The target was an AraC family transcriptional regulator from Flavobacteriales, possibly a single domain of it: MHLTSKYLTTIIRKQTGKSILVWINEAVITQAKSLLKTTNLSVMEIADVLNFAESSLFCRFFKRYTSMTPSAYRGN

The starting binder was an antibody Fv: VH: EVQLVESGGGLVQPGGSLRLSCAASGFTISSYAMTWVRQAPGKGLEWVSVIFTKGTTFYADSVKGRFTISRHNSKNTLFLQMNSLRAEDTAVYYCARTLILGILGVWGQGTTVTVSS VL: DIQMTQSPSSLSASVGDRVTITCRASQSIRSFLNWYQQKPGKAPKLLIFAASNLQTGAPSRFSGSGSGTDFTLTISSLQPEDFATYYCQQAYIIQYITFGQGTKLEIK

Folding the sequences together gives this model.
């Protein structure tokens, strides 16, 4: 997961005590679904906005959490 | 210490241009999204533009087509090119380091742009 | 665009008071709301992120709550340094970040 900076990870861990990756993953997947359904952004642009190092990493993450590719999700 | 310092503000006539700079220290600007926010005298905060780490950009409708956000990674500096300036662009302009979820965690001190005849 | 409406626009309170400021979004933004404090002549400063998470270094008397469309910022016991303008900011639609109009908190 390359979406989080060390700064944000440190803050969330300090504030919540645990589930920092769970919290971030839930926020990222929620935002990804919204961007796919409500905008015309390319998968590459969405990956950039969500701070993935490459679009392939975003696609794997998205499929892991939703069982769908970003393109399939948008068209569904 | 993480710092952002804006510069390049000044007095300009309507229709003119200015280029604002935001020098970053204590972190690598290419590792973060960067945002410009402005505040007209006596008014609230208005988002202007964002640039993400791979170069995706967005602009507020009020500035789209006139303003261009960019950065020069070797200089560790963010820029805002402002063209076709209008009186309503008069504001203090802040740059901010931007985390996911649009969290503006570190702000510069601002630079003042005045657009007046 | 998602409109953010703060209330009240201004508020007078005494040191030691409990203060509540509200922020309403024109559509659900889930928990993607941030709060900023701005003192006169200074840049804004992040206070709370993602509705309820207190920024490191911010005093524990500040807290945030809410989700969906209705959010609150609470100061449990107002201190002299808390007199400032407070802004909420949505980041649910990252392409169209918007701020509330601000709530100015003044000394009574």
């Amino acid at each position: 997961m390359h979406l989080t900076s060390k700064y944000l990870t440190t803050i969330i861990r300090k504030q919540t005590g645990k589930s920092i990756l769970v919290w971030i993953n839930e926020a990222v997947i929620t935002q990804a679904k919204s961007l796919l359904k409500t905008t015309n952004l390319s998968v590459m642009e969405i990956a950039d906005v969500l701070n993935f190092a490459e679009s392939s990493l975003f696609c794997r993450f998205f499929k892991r959490y939703t069982s769908m590719t970003p393109s399939a999700y948008r068209g569904n | 210490e993480v710092q952002l310092v804006e510069s390049g503000g000044g007095l300009v006539q309507p229709g003119g241009s200015l280029r604002l700079s935001c020098a970053a220290s204590g972190f690598t600007i290419s590792s973060y999204a960067m945002t410009w926010v402005r505040q007209a005298p006596g008014k609230g905060l208005e988002w202007v533009s964002v640039i993400f780490t791979k170069g995706t950009t967005f602009y507020a409708d009020s500035v789209k087509g006139r303003f261009t956000i960019s950065r020069h990674n070797s200089k560790n500096t963010l820029f805002l090119q402002m063209n076709s300036l209008r009186a309503e662009d008069t504001a203090v302009y802040y740059c901010a380091r931007t985390l996911i979820l649009g969290i503006l965690g570190v702000w510069g001190q601002g630079t003042t742009v005045t657009v007046s005849s | 665009d998602i409109q953010m409406t703060q209330s009240p626009s201004s508020l007078s309170a005494s040191v030691g008071d409990r203060v509540t400021i509200t922020c309403r979004a024109s559509q659900s933004i889930r928990s993607f709301l941030n709060w900023y404090q701005q003192k006169p002549g200074k840049a804004p400063k992040l206070l709370i992120f993602a509705a309820s998470n207190l920024q490191t270094g911010a005093p524990s008397r500040f807290s945030g709550s809410g989700s969906g469309t209705d959010f609150t910022l609470t100061i449990s016991s107002l201190q002299p340094e808390d007199f400032a303008t407070y802004y909420c900011q949505q980041a649910y639609i990252i392409q169209y970040i918007t701020f509330g109009q601000g709530t100015k908190l003044e000394i009574k």

Residues are numbered sequentially along each chain, not by an antibody scheme. Every structure and outcome here came from comparing computed predictions, and none was measured.

The site was mostly helical. Heavy-chain CDR-H2 gathered hydrogen bonds around target Asp48 and covered Val49 and Leu41. Light-chain CDR-L1 and CDR-L3 met target Ala27, Thr30 and Gln31, while CDR-H3, CDR-L2 and light-chain framework residue Phe49 faced target Tyr7, Leu8, Ile11, Ile12 and Trp23.

The first variant, heavy-chain F58I with light-chain A91R, came out behind the starting design in the prediction. Heavy-chain Phe58 had rested on target Leu41 and Val49, which the smaller isoleucine only grazed. In CDR-L3, the much longer light-chain Arg91 lost alanine's backbone hydrogen bond to target Gln31. The pose shifted, and either substitution could have been responsible.

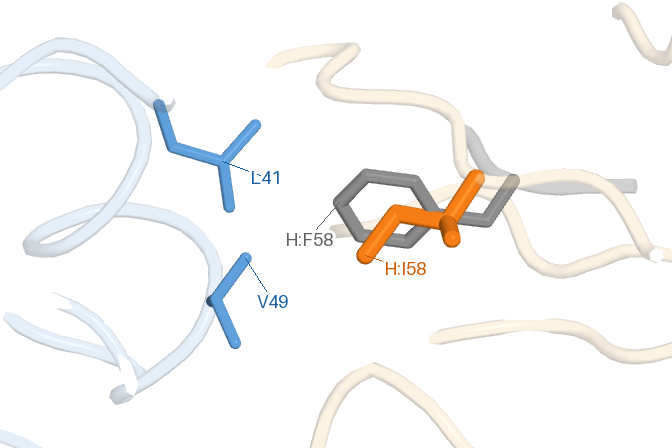
Heavy-chain F58I is shown beside target Leu41 and Val49, with the old side chain gray, the new one orange and target residues blue. Here and below, any dashes link polar atoms that lie close in one sampled model; only those that persist from model to model count as bonds in the text.

With light-chain Q55H and I94L, the modelled interface improved. Light-chain His55 in CDR-L2 kept glutamine's hydrogen bond to target Tyr7 and also lay against it, as a polar ring can. Light-chain Leu94 in CDR-L3 retained target Val49 and added Gln31, perhaps because leucine branches farther from the backbone. This variant became the current lead.

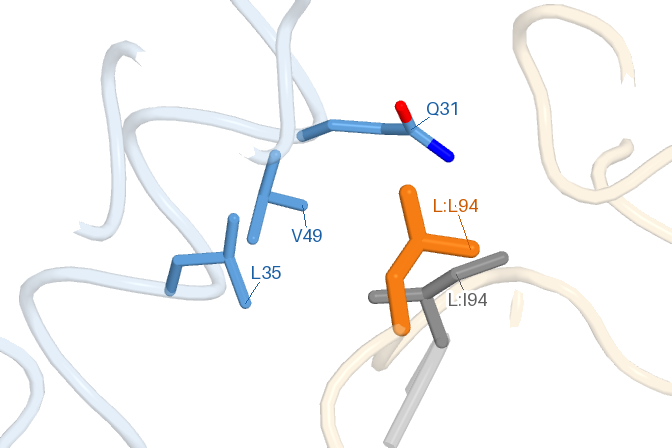
Light-chain I94L is shown with target Gln31, Leu35 and Val49.

Heavy-chain L99Q with light-chain Q95Y fell behind the current lead. In CDR-H3, heavy-chain Leu99 had touched target Thr4, whereas glutamine found no stable partner. Light-chain Tyr95 left target Thr39 and Leu41 for Leu35, Val49 and a hydrogen bond to Ser34. The binder moved, and CDR-L1 lost contact with target Thr30 and Gln31, so the losses may have outweighed the gains.

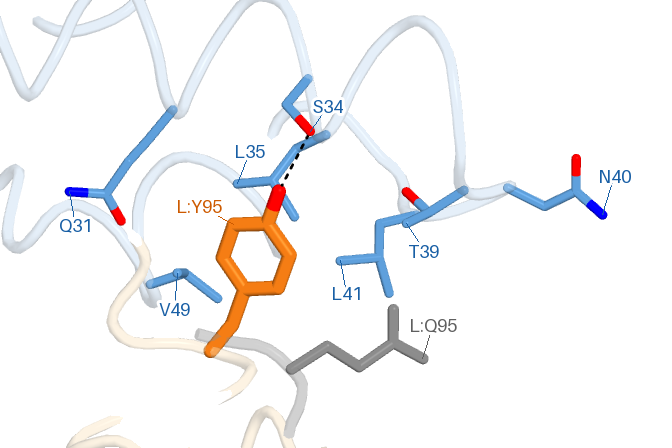
Light-chain Q95Y appears among target Ser34, Leu35, Thr39, Leu41 and Val49.

Light-chain F32L and H55Q left the prediction about level, and neither was kept. In CDR-L1, light-chain Leu32 held target Gln31 but gave up Ala27 and Thr30, while light-chain Gln55 lost target Tyr7. In the altered pose, light-chain Tyr92 reached target Thr30 and heavy-chain Ile100 reached target Asn51, which may have compensated.

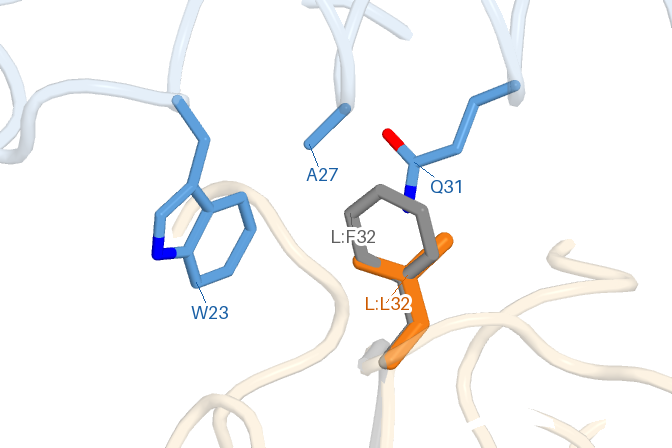
Light-chain F32L is shown near target Trp23, Ala27 and Gln31, with the old binder superimposed on the new pose.

The combination of heavy-chain K54R and L101V with light-chain L94Q made the modelled interface deteriorate. Heavy-chain Arg54 kept target Asp48 and added a hydrogen bond to the backbone of target Phe52. However, the shorter heavy-chain Val101 no longer reached target Trp23 and Ala27, and polar light-chain Gln94 only brushed target Gln31 and Val49. The pose shifted, and lost nonpolar packing plausibly cost more than the new bond returned.

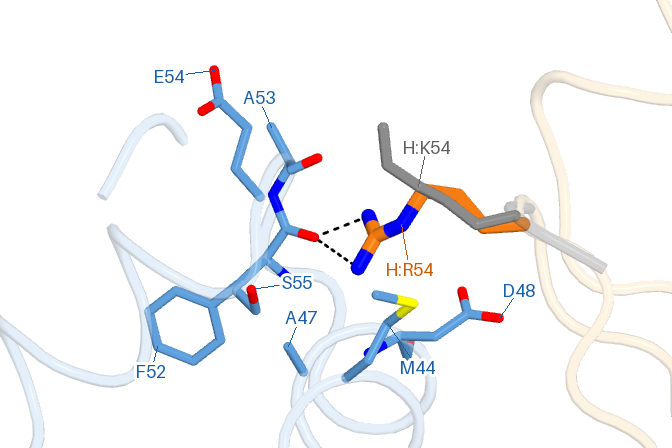
Heavy-chain K54R is drawn with target Asp48, Phe52, Ala53 and their neighbors.

A variant carrying heavy-chain I100Y and light-chain L54D and L94M also came out behind. Heavy-chain Tyr100 kept target Leu8 and added Thr4, and light-chain Met94 preserved leucine's partners. The visible losses were in CDR-L2, where light-chain Asp54 lacked the earlier backbone hydrogen bond to target Gln15 and light-chain Thr56 let go of target Tyr7. The new charge may have unsettled that loop.

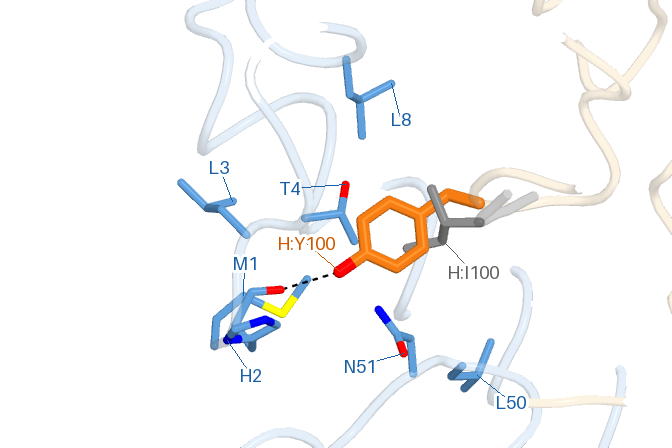
Heavy-chain I100Y is shown near target Thr4, Leu8, Leu50 and Asn51.

Heavy-chain T53Q with light-chain A91T and I93R came out ahead in the prediction. Heavy-chain Gln53 kept its backbone hydrogen bond to target Asp48, while its longer side chain bonded to target Asn51 instead. Light-chain Thr91 preserved the backbone bond to target Gln31 that arginine had lost, suggesting room for a modest side chain. Light-chain Arg93 settled against target Thr38, which isoleucine had scarcely reached. All three entered the current lead.

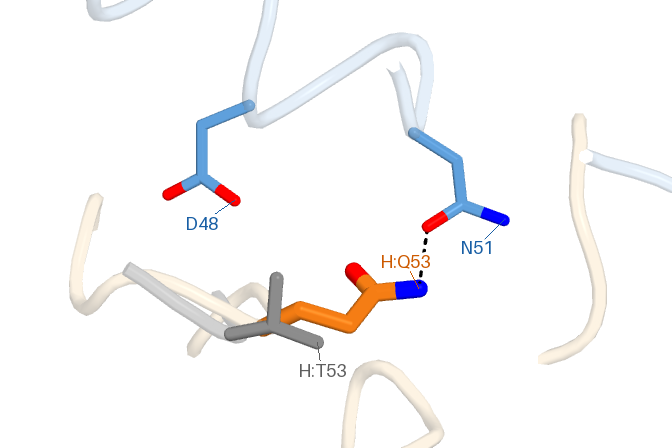
Heavy-chain T53Q is shown with target Asp48 and Asn51.

Under light-chain H55M and L94T, the modelled interface deteriorated sharply. Light-chain Met55 lost both the hydrogen bond and the packing with target Tyr7, and light-chain Thr94 made only glancing contact with target Gln31 and Val49. Methionine lacks histidine's polar ring, and threonine is shorter and more polar than leucine, so both probably contributed.

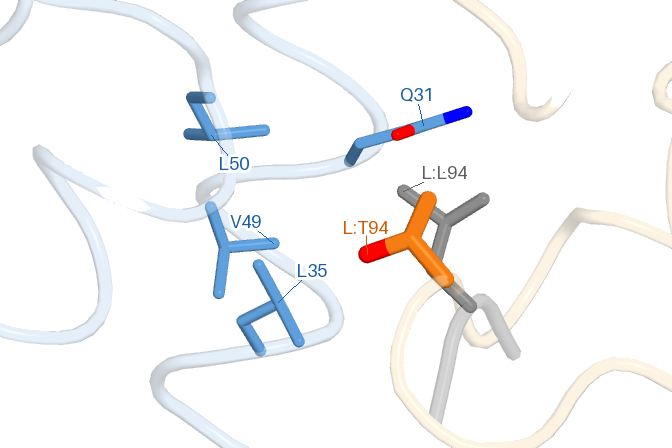
Light-chain L94T appears beside target Gln31, Leu35, Val49 and Leu50.

Heavy-chain F58Y with light-chain S52L and Q95E finished far behind. In the current lead, heavy-chain Phe58 covered target Leu41 and Val49, light-chain Gln95 met target Thr39, and light-chain Ser52 skimmed target Gln15. The variant could not be placed reliably, so its contacts were unknown. A hydroxyl or a charge near that nonpolar patch may have been unfavorable.

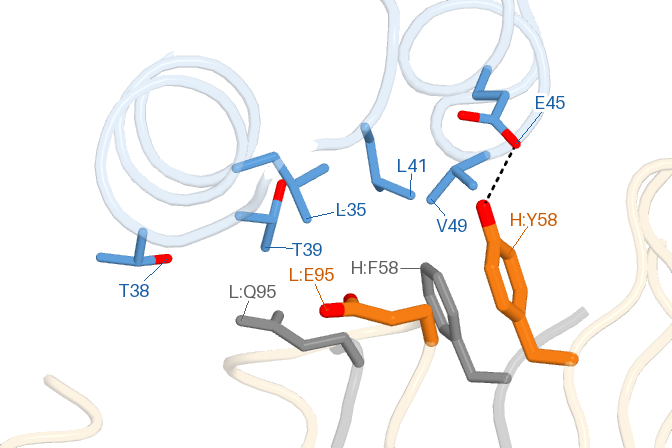
Heavy-chain F58Y and light-chain Q95E are drawn near target Thr39, Leu41, Glu45 and Val49.

Heavy-chain T56A and L101H, together with light-chain F49I, produced a large predicted decline. Heavy-chain His101 gained target Val28 and a hydrogen bond to Gln31. But heavy-chain Ala56, lacking threonine's hydroxyl, lost the side-chain bond to target Asp48, and the backbone bond went too. Light-chain Ile49 also lost target Leu8. The extra CDR-H3 contacts apparently could not make up the difference.

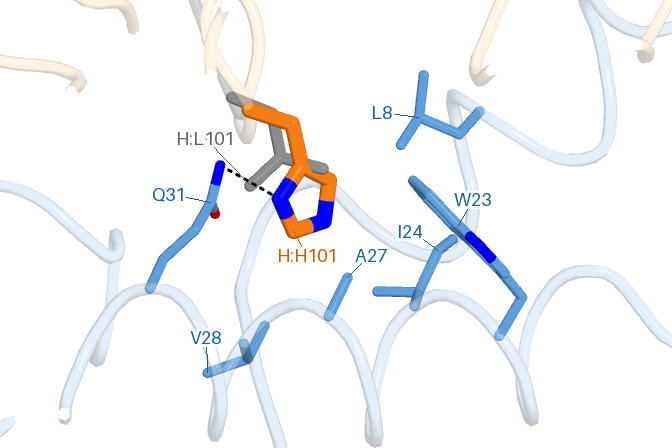
Heavy-chain L101H is shown among target Trp23, Ala27, Val28 and Gln31.

Light-chain F32Y, F49S and L94V likewise came out far behind. Light-chain Phe49 had spanned target Leu8, Ile11 and Ile12, a hydrophobic surface that small, polar serine did not engage. Light-chain Val94 hardly reached target Gln31 and Val49, and light-chain Tyr32 lost target Gln31. Reduced packing in several places was the likely explanation.

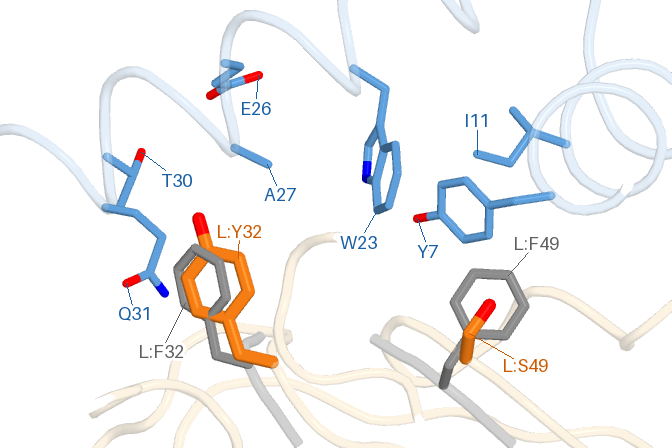
Light-chain F32Y and F49S appear with target Tyr7, Ile11, Ala27, Thr30 and Gln31.

When heavy-chain F52Y was paired with light-chain H55Q, the modelled interface deteriorated. Heavy-chain Tyr52 still lay on target Asp48 and Val49, and light-chain Gln55 kept both kinds of contact with target Tyr7, so the local contacts did not explain the result. Elsewhere, heavy-chain Thr56 lost target Val49 and light-chain Gln95 lost target Thr39.

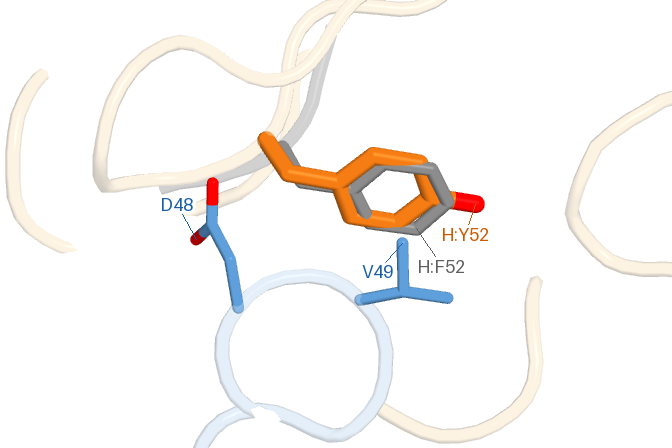
Heavy-chain F52Y is shown against target Asp48 and Val49.

Heavy-chain F52Y and F58L with light-chain Y96S came out ahead and became the current lead. Heavy-chain Tyr52 again kept phenylalanine's partners, while heavy-chain Leu58 held target Leu41 but released Val49. Light-chain position 96 had no lasting target contact before or after. Heavy-chain Leu101 traded target Trp23 for Gln31, and the backbone of light-chain Tyr92 switched its bond from target Gln31 to Ser34. The loops may have settled more favorably, but no single substitution could be credited.

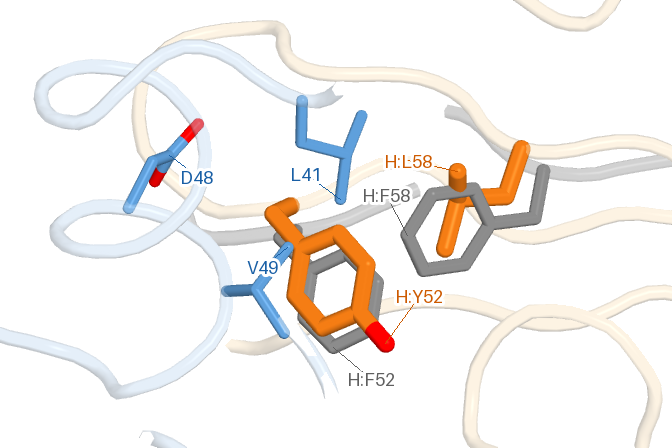
Heavy-chain F52Y and F58L are drawn with target Leu41, Asp48 and Val49.

Heavy-chain Y32I with light-chain F32E made little difference to the prediction, and the current lead stood. Heavy-chain position 32 in CDR-H1 stayed off the target, while light-chain Glu32 kept target Ala27 and exchanged Thr30 and Gln31 for Trp23. As the pose moved, CDR-H3 lost contacts with target Tyr7 and Leu8 but gained others with Trp23 and Val28, possibly an even trade.

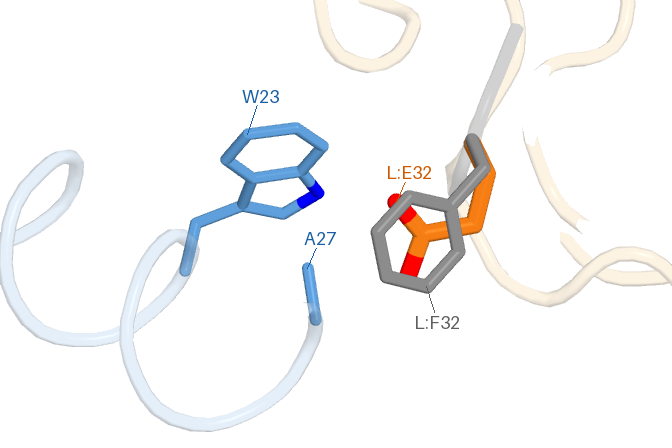
Light-chain F32E is shown by target Trp23 and Ala27, with the old binder overlaid on the new pose.

Heavy-chain Y52K, L58Y and I100D fell far behind in the prediction. No trustworthy pose emerged, leaving only the old contacts as a guide. Heavy-chain Ile100 had rested on target Leu8 and Trp23, probably a poor setting for aspartate. Lysine removed the ring over target Asp48 and Val49, and tyrosine again replaced a nonpolar side chain beside target Leu41.

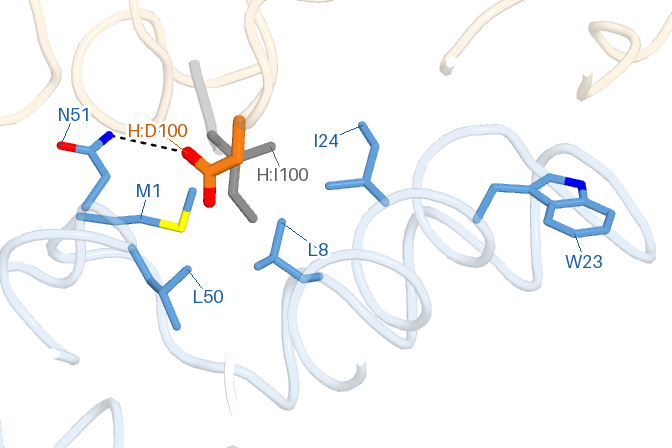
Heavy-chain I100D appears among target Leu8, Trp23, Ile24 and Leu50.

With heavy-chain Y52F, G55L and T56P, the modelled interface deteriorated greatly, again without a reliable pose. Heavy-chain Gly55 and Thr56 had both hydrogen-bonded to target Asp48. Proline has neither a backbone NH nor a hydroxyl, and leucine disfavors turn shapes open to glycine. Since heavy-chain Phe52 had served in earlier leads, a disrupted CDR-H2 turn was the likelier cause.

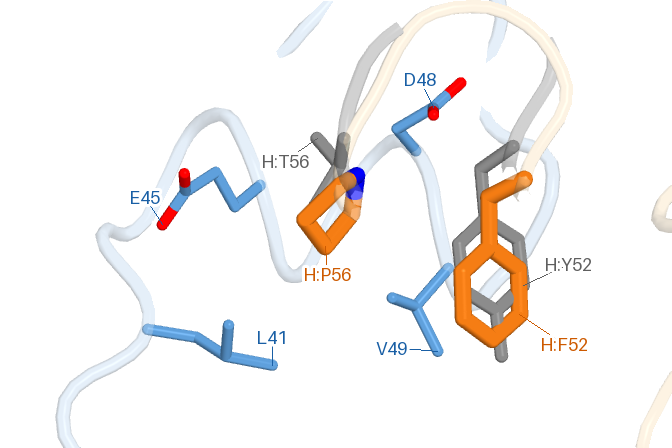
Heavy-chain T56P and Y52F are shown with target Leu41, Glu45, Asp48 and Val49.

The best design overall carried heavy-chain F52Y, T53Q and F58L and light-chain Q55H, A91T, I93R, I94L and Y96S. Its interface was confidently predicted, and it came out far ahead of the start: VH: EVQLVESGGGLVQPGGSLRLSCAASGFTISSYAMTWVRQAPGKGLEWVSVIYQKGTTLYADSVKGRFTISRHNSKNTLFLQMNSLRAEDTAVYYCARTLILGILGVWGQGTTVTVSS VL: DIQMTQSPSSLSASVGDRVTITCRASQSIRSFLNWYQQKPGKAPKLLIFAASNLHTGAPSRFSGSGSGTDFTLTISSLQPEDFATYYCQQTYRLQSITFGQGTKLEIK

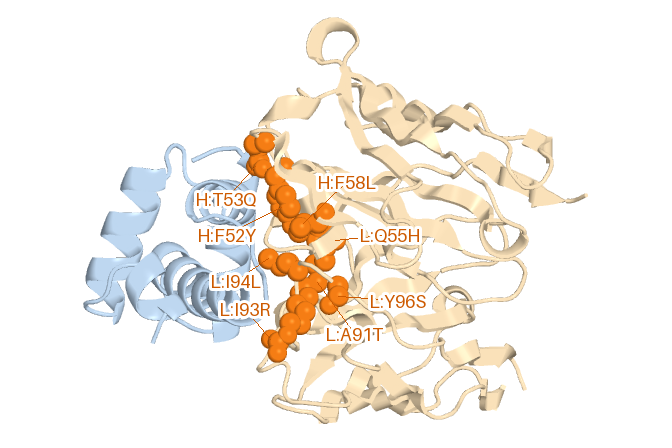
The whole final complex is shown with the target pale blue, the binder pale orange and the side chains that differ from the start as orange spheres.

No substitution was tested alone, so the preferences at each position remained inferences. Around target Asp48, the predictions favored an intact CDR-H2 turn, with heavy-chain Gly55 and Thr56, an aromatic ring at 52, and Gln53 reaching target Asn51. Beside target Leu41, they favored leucine or phenylalanine at heavy-chain 58. The surface around target Leu8, Ile11, Trp23 and Ala27 was best served by sizeable hydrophobic side chains, namely heavy-chain Leu99, Ile100 and Leu101 and light-chain Phe49.

Elsewhere on the light chain, the predictions favored His55 against target Tyr7, a small residue at 91 and Leu94 at target Gln31, and Arg93 and Gln95 along target Ser34, Thr38 and Thr39. Light-chain 32 appeared more tolerant, accepting leucine or glutamate in variants that held level. The predictions disfavored variants with tyrosine at heavy-chain 58, alanine or proline at heavy-chain 56, aspartate at heavy-chain 100 or light-chain 54, smaller side chains at light-chain 49, or shorter or polar ones at light-chain 94.